Target, a response regulatory domain-containing protein from Pedobacter antarcticus: MKSTTTLNIVIVDDNLIYQRIISYSLKQNSYNILFQAENGQDCLDQLRQSVVLPHLIILDLDMPVMNGYDTAIHLKASWPAIKIIAYSSTEDPKAFQKIMANGADHFVSKGNDIQELIRKIAQLIIPEVNENIQNGWRKV

Starting binder, a nanobody (VHH): QVQLVESGGGLVQPRGSLRLSCAASGFTSSILMISWYRQAPGKEREMVSTIIFINGSTNYSDSVKGRFTISRDNAKNTVYLHMNSLKPEDTAVYYCNALTWTTEPWGQGTQVTVSS

A model of the two together, with the target as the first chain:
Amino acid sequence: MKSTTTLNIVIVDDNLIYQRIISYSLKQNSYNILFQAENGQDCLDQLRQSVVLPHLIILDLDMPVMNGYDTAIHLKASWPAIKIIAYSSTEDPKAFQKIMANGADHFVSKGNDIQELIRKIAQLIIPEVNENIQNGWRKV
Amino acid sequence: QVQLVESGGGLVQPRGSLRLSCAASGFTSSILMISWYRQAPGKEREMVSTIIFINGSTNYSDSVKGRFTISRDNAKNTVYLHMNSLKPEDTAVYYCNALTWTTEPWGQGTQVTVSS
């Protein structure tokens, strides 16, 4: 039996360089990218059309059309089960408080470490889901 | 396209130092990120260090943090891995990998052996 809960992730970022870096890093860690969006409105439009919903959205904050703060509000209103990791270049400490209040589950800085993003994804989604599937038949 | 050539490996004593080079050629302006990986015999390849070109952000695996430093020299199209306080468990083939807009090329690898 494959250890295969397919974890569907969406990338929302208006910076094509970060879209490329994030998508490569996710693929190297065997995550599935459901779609990529260039702003919050594009993300919401694609979600409304999607047959499959993501487990997780990696959400940039500073984007045209609809920023990540407003996007998070809409995501929690319409798809509250989707987890949100904010992934931002901002140095404003008020940004962290605002996005977390709007429903993000974690915040990761773009200035530090792409592997920190990968570690946060694993912490948020994978250990309990994968272990429960593989180990659930051993426990009552 | 982008080609990568590693150099600088060799045999070194414990607690010694080496500097690995990853020389890039071809369409090097397309490079977004360069990473060092290593693979010891019988083990899976593991990430060692990464540098993202747009902001200079660096990352290190826990096993090398504080001992290894990644840096780049844009004029030479080269990324370095400065390895200090080497241990026998650092023995591996070290590979560099680039992420470009369209490709993910690998170098051929360079052997680092730390005698026990």

The site had two parts. A helical face, with target Leu16, Ile17, Arg20, Ile21 and Tyr24, met the binder's CDR1 and CDR3. Beside it, target Tyr18 and the stretch from Lys110 to Gln115 met CDR2. Numbering is sequential along each chain and follows no antibody scheme. All structures were computer models, and the effects on binding were predicted from them, not measured.

Scoring of Ser29Phe against the target placed its predicted binding below that of the starting design, which remained the current lead. Binder Ser29, in CDR1, had no steady contact with the target, and the variant could not be placed reliably, so the contacts did not explain the loss.

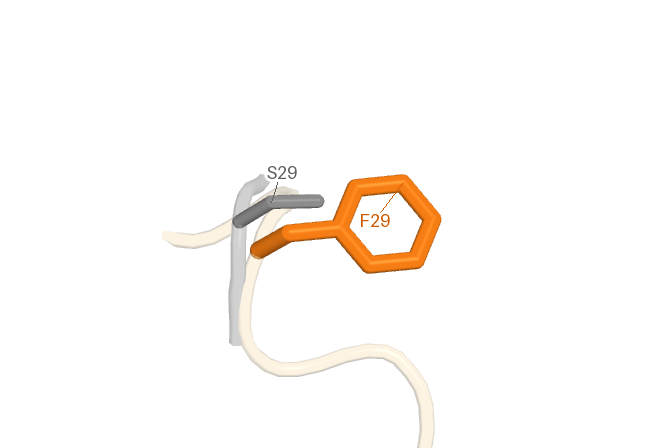
Ser29Phe, with no target residue near enough to draw; close-ups show the old side chain in gray, the new one in orange and target residues in blue. Throughout, dashed lines are the polar contacts of just the one model drawn; the text follows the consensus of the predictions, so the two can differ.

Computationally, the binder carrying Leu99Ile + Thr103Lys + Glu104Asp bound unfavorably compared with the current lead. In CDR3, Leu99 had rested against target Arg20, Ile21 and Tyr24, while Glu104 formed a salt bridge with Arg20 and touched Tyr24. No dependable pose emerged. A shorter acid might reach the arginine less easily, and a nearby lysine might repel it, but the trial did not separate these effects.

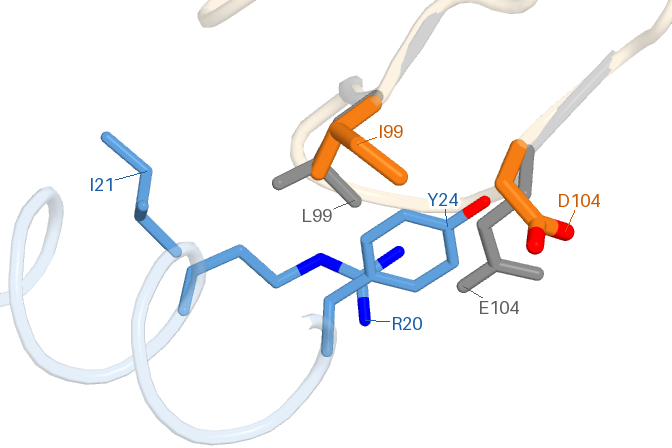
Leu99Ile + Glu104Asp laid onto the earlier pose, with target Arg20, Ile21 and Tyr24.

The takeaway for Asn59Asp + Leu99Val + Thr102Ser was that predicted binding deteriorated. Binder Asn59, in CDR2, had hydrogen-bonded to target Asp113, whereas binder Thr102 only grazed Arg20. The variant's placement was uncertain. Aspartate would set one negative charge against another, and valine would shorten the binder's reach toward the helix; either could have contributed.

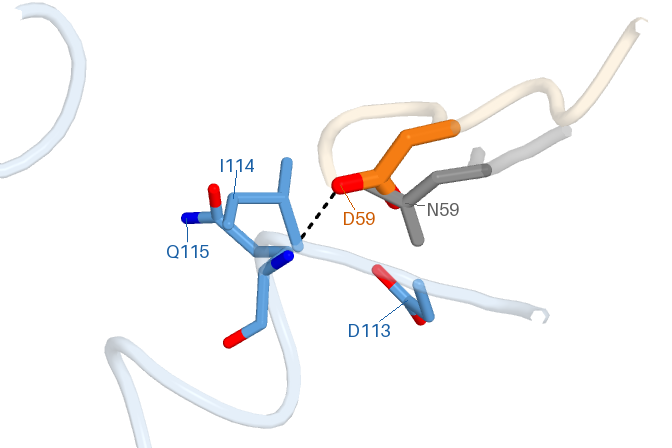
Asn59Asp beside target Asp113, Ile114 and Gln115.

Scoring placed Asn97Met above the current lead in predicted binding, and the replacement was carried forward. This CDR3 position exchanged a hydrogen bond to target Tyr24 for packing against the same residue. A flexible, nonpolar side chain apparently suited the aromatic ring better than a small amide, which must shed water to make its bond.

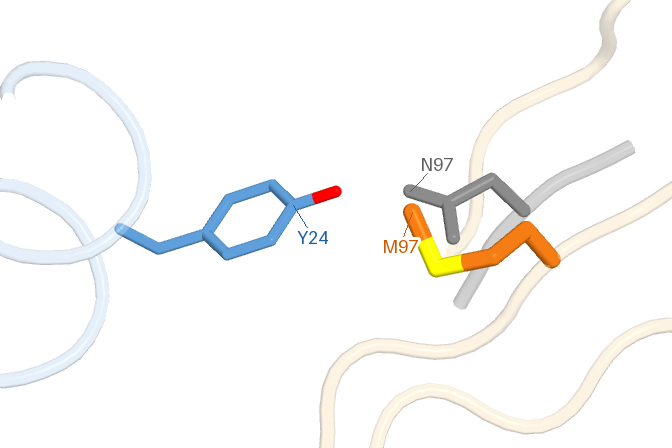
Asn97Met beside target Tyr24.

Computationally, the binder carrying Asn55Gly + Leu99Val + Thr103Val bound far less favorably than the current lead. In CDR2, Asn55 had hydrogen-bonded to target Tyr18 and the backbone of Lys110, and glycine has no side chain to do that work. Binder Leu99 was again shortened, while Thr103 had only brushed target Arg20. Without a reliable pose, weakening at both parts of the site remained an inference.

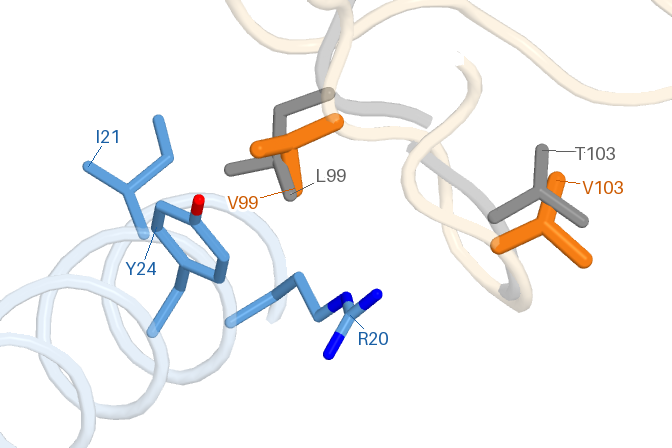
Leu99Val + Thr103Val with target Arg20, Ile21 and Tyr24.

For Ser57Asp, the prediction was that binding deteriorated. Binder Ser57, in CDR2, had lightly touched target Lys110, Gly111 and Asn112, and the variant found no convincing position. Despite the nearby lysine, this loop may accept an acid poorly, since it also presents Asp113 and backbone carbonyls.

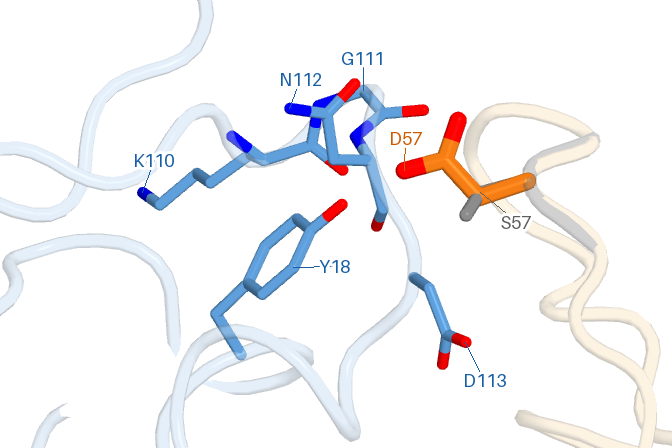
Ser57Asp laid onto the earlier pose, with target Tyr18 and Lys110 through Asp113.

Scoring of Asn59Asp + Leu99Ile + Thr103Leu put its expected binding far below that of the current lead. The variant could not be positioned with confidence. As before, an acid replaced the binder amide that had bonded to target Asp113, and the leucine lying on the helix changed shape. Binder Thr103 had little contact to lose, though a larger residue there could also have interfered.

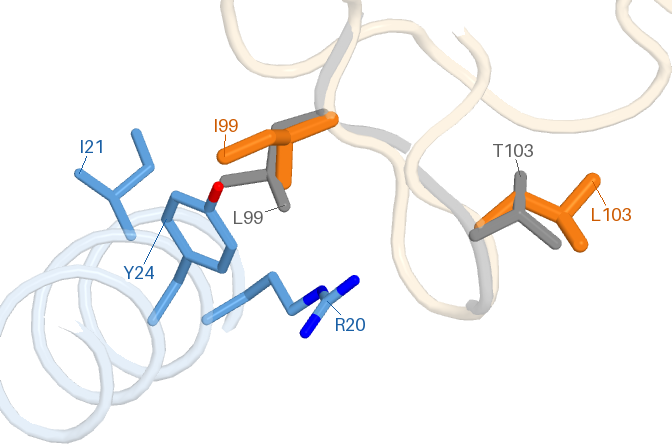
Leu99Ile + Thr103Leu laid onto the earlier pose, with target Arg20, Ile21 and Tyr24.

Computationally, the binder carrying Leu99Ile alone bound unfavorably compared with the current lead. Isoleucine kept contact with target Arg20 and Tyr24 but lost Ile21. Elsewhere, binder Thr103 gained a backbone hydrogen bond to target Arg20, and binder Asn55 lost its bond to Tyr18. Leucine and isoleucine are the same size, so shape probably mattered: branching closer to the backbone seemed to fit this patch less well.

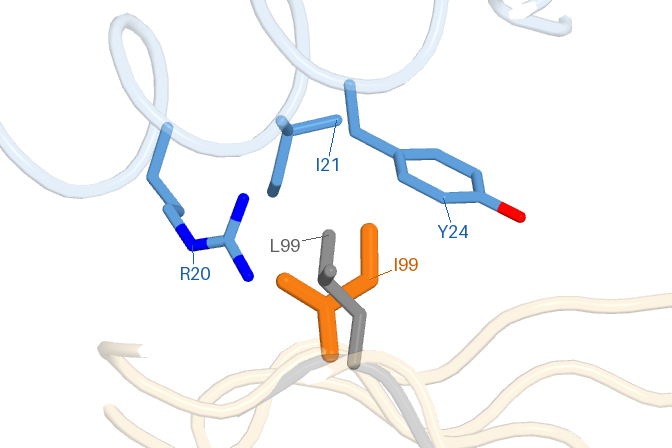
Leu99Ile with target Arg20, Ile21 and Tyr24.

The takeaway for Leu99Asn was that predicted binding deteriorated sharply. No trustworthy pose was obtained. Asparagine resembles leucine in outline but is polar, and it would probably be costly to bury against target Ile21 and Tyr24. Together with the preceding trial, this suggested that the position needed both leucine's shape and its nonpolar surface.

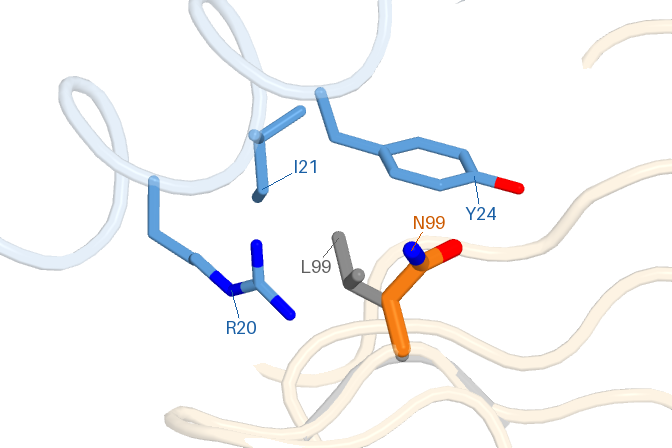
Leu99Asn laid onto the earlier pose, with target Arg20, Ile21 and Tyr24.

Scoring placed Leu32Val + Trp101Leu above the current lead in predicted binding, and both replacements joined Met97. In CDR1, Val32 kept contact with target Ile17 and Ile21 but no longer touched Arg20. In CDR3, Leu101 kept the backbone hydrogen bond to Arg20 but lacked tryptophan's packing against target Leu16 and Ile17, although later models showed leucine making it too. Binder Thr103 gained a backbone bond to Arg20. Smaller side chains may have let CDR3 settle around the arginine, but neither replacement was tested alone.

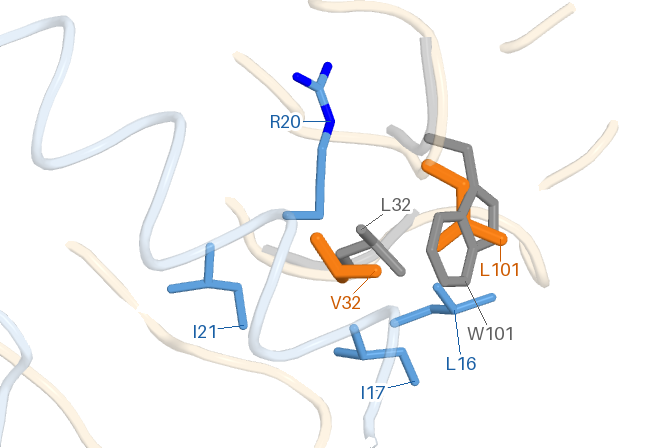
Leu32Val + Trp101Leu with target Leu16, Ile17, Arg20 and Ile21.

Computationally, the binder carrying Thr28Val + Ser29Phe + Ile52Met bound favorably compared with the current lead, and all three replacements were kept. In CDR2, Met52 retained contact with target Ile21 and Ile114 and added Asp113. Binder Asn55 gained a hydrogen bond to the backbone of target Asn112, while binder Ser57 came to lie against Asn112 and bonded to the backbone of Asp113. A closer fit of CDR2 to the loop was a plausible explanation, though methionine could not be given sole credit. Binder positions 28 and 29 made no steady target contact before or after, and Ser29Phe alone had fared worse earlier.

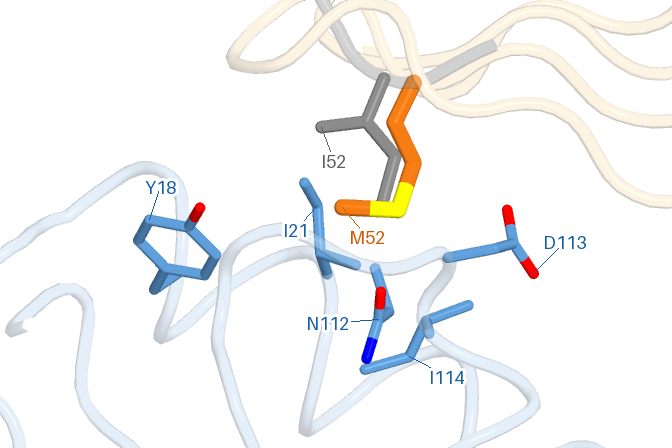
Ile52Met with target Tyr18, Ile21, Asn112, Asp113 and Ile114.

For Met33Phe + Met52Phe + Asn55Phe, the prediction was that binding deteriorated greatly. In CDR1, Met33 had leaned on target Tyr24. In CDR2, Met52 had touched target Ile21, Asp113 and Ile114, and Asn55 had bonded to the backbone of Lys110 and Asn112. The variant had no reliable placement. Rigid rings may have crowded the interface, and phenylalanine could not supply the amide's hydrogen bonds.

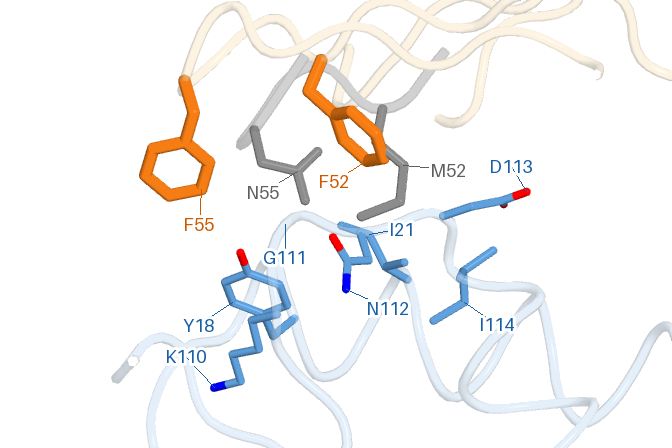
Met52Phe + Asn55Phe with target Tyr18, Ile21 and Lys110 through Ile114.

Scoring of Ile54Pro + Asn55Thr + Leu99Phe put its modelled binding far below that of the current lead. Binder Ile54 had covered target Ile17 and Tyr18, so all three replacements fell on contacting positions. The pose was unresolved. Proline might have distorted CDR2, threonine might have fallen short of the target backbone, and phenylalanine might have overfilled leucine's space.

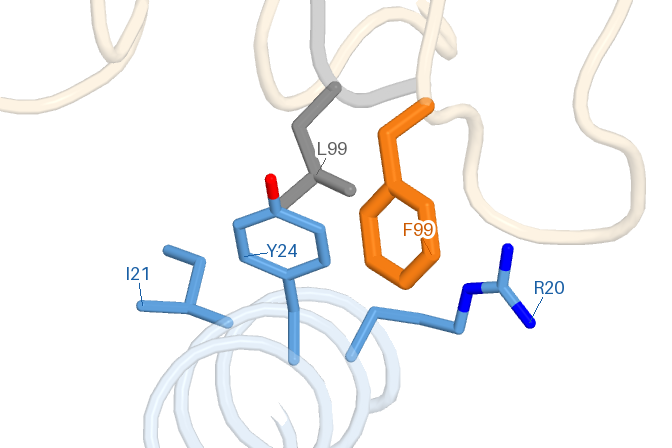
Leu99Phe with target Arg20, Ile21 and Tyr24.

Computationally, the binder carrying Ser57Glu + Thr58Phe + Leu99Met bound much less favorably than the current lead. Binder Ser57 by now sat against target Asn112 and Asp113, while its neighbor Thr58 only skimmed Asp113. No dependable pose emerged. Repulsion between glutamate and Asp113 would agree with the Ser57Asp result, but the added ring and the loss of Leu99 were also possible causes.

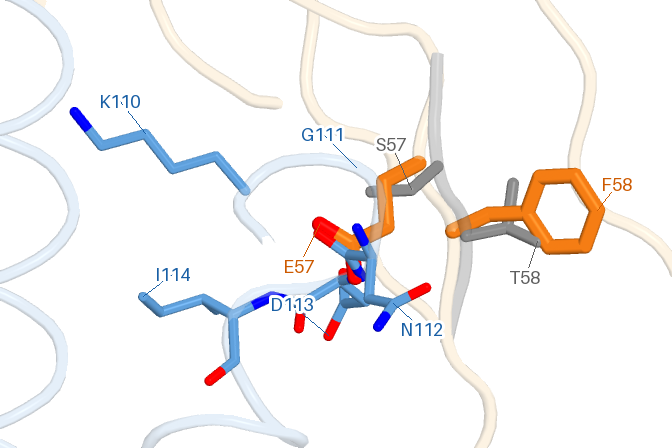
Ser57Glu + Thr58Phe laid onto the earlier pose, with target Lys110 through Ile114.

The takeaway for Met52Ile + Leu101Trp, which restored two starting residues, was that predicted binding deteriorated sharply. Binder Ile52 still touched target Ile21 and Ile114 but lost Asp113, and the loop contacts that binder Asn55 and Ser57 had gained alongside Met52 disappeared. Binder Trp101 kept its backbone bond to target Arg20 but lacked the packing against Leu16 and Ile17 that leucine made in the current lead. This supported a role for methionine in seating CDR2, although the two reversals were not separated.

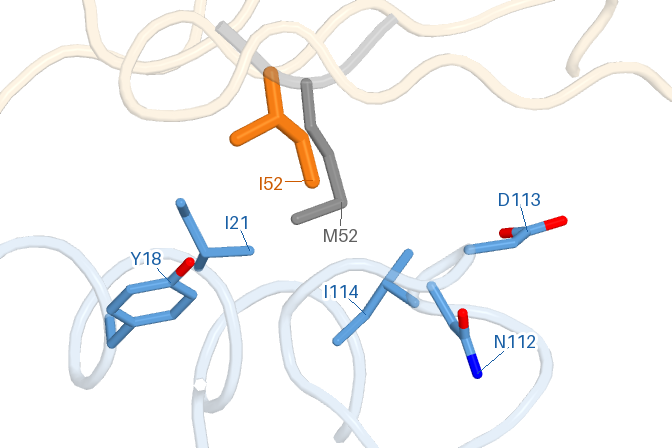
Met52Ile with target Tyr18, Ile21, Asn112, Asp113 and Ile114.

The best design overall carried Thr28Val + Ser29Phe + Leu32Val + Ile52Met + Asn97Met + Trp101Leu. It was predicted to bind far better than the start, and its interface was modelled with confidence.

Its sequence: QVQLVESGGGLVQPRGSLRLSCAASGFVFSIVMISWYRQAPGKEREMVSTIMFINGSTNYSDSVKGRFTISRDNAKNTVYLHMNSLKPEDTAVYYCMALTLTTEPWGQGTQVTVSS

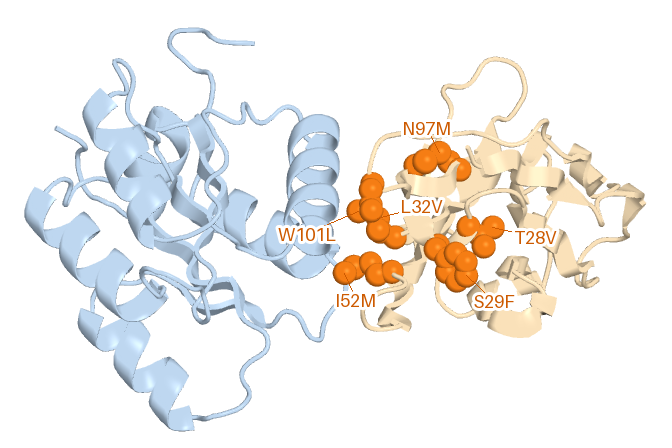
The whole final complex, with the target in pale blue, the binder in pale orange and the side chains that differ from the start as orange spheres.

On the helical face, the predictions favored nonpolar side chains of moderate size. These were binder Leu99 against target Arg20, Ile21 and Tyr24, binder Met33 and Met97 against Tyr24, and binder Val32, Ile54 and Leu101 around target Ile17. Target Arg20 also had polar partners, namely a salt bridge from binder Glu104 and backbone hydrogen bonds from binder residues 100, 101 and 103. At the target loop, the favored binder had a flexible Met52 and small, neutral, polar residues at 55, 57 and 59, with Asn55 and Ser57 bonding to the target backbone.

The predictions argued most directly against isoleucine or asparagine at binder position 99 and aspartate at 57, and every trial that replaced Leu99 lost ground. Other acids near target Asp113, aromatic rings at binder positions 33, 52, 55 and 101, proline at 54 and a shorter acid at 104 also looked best avoided, though that evidence came only from combined replacements.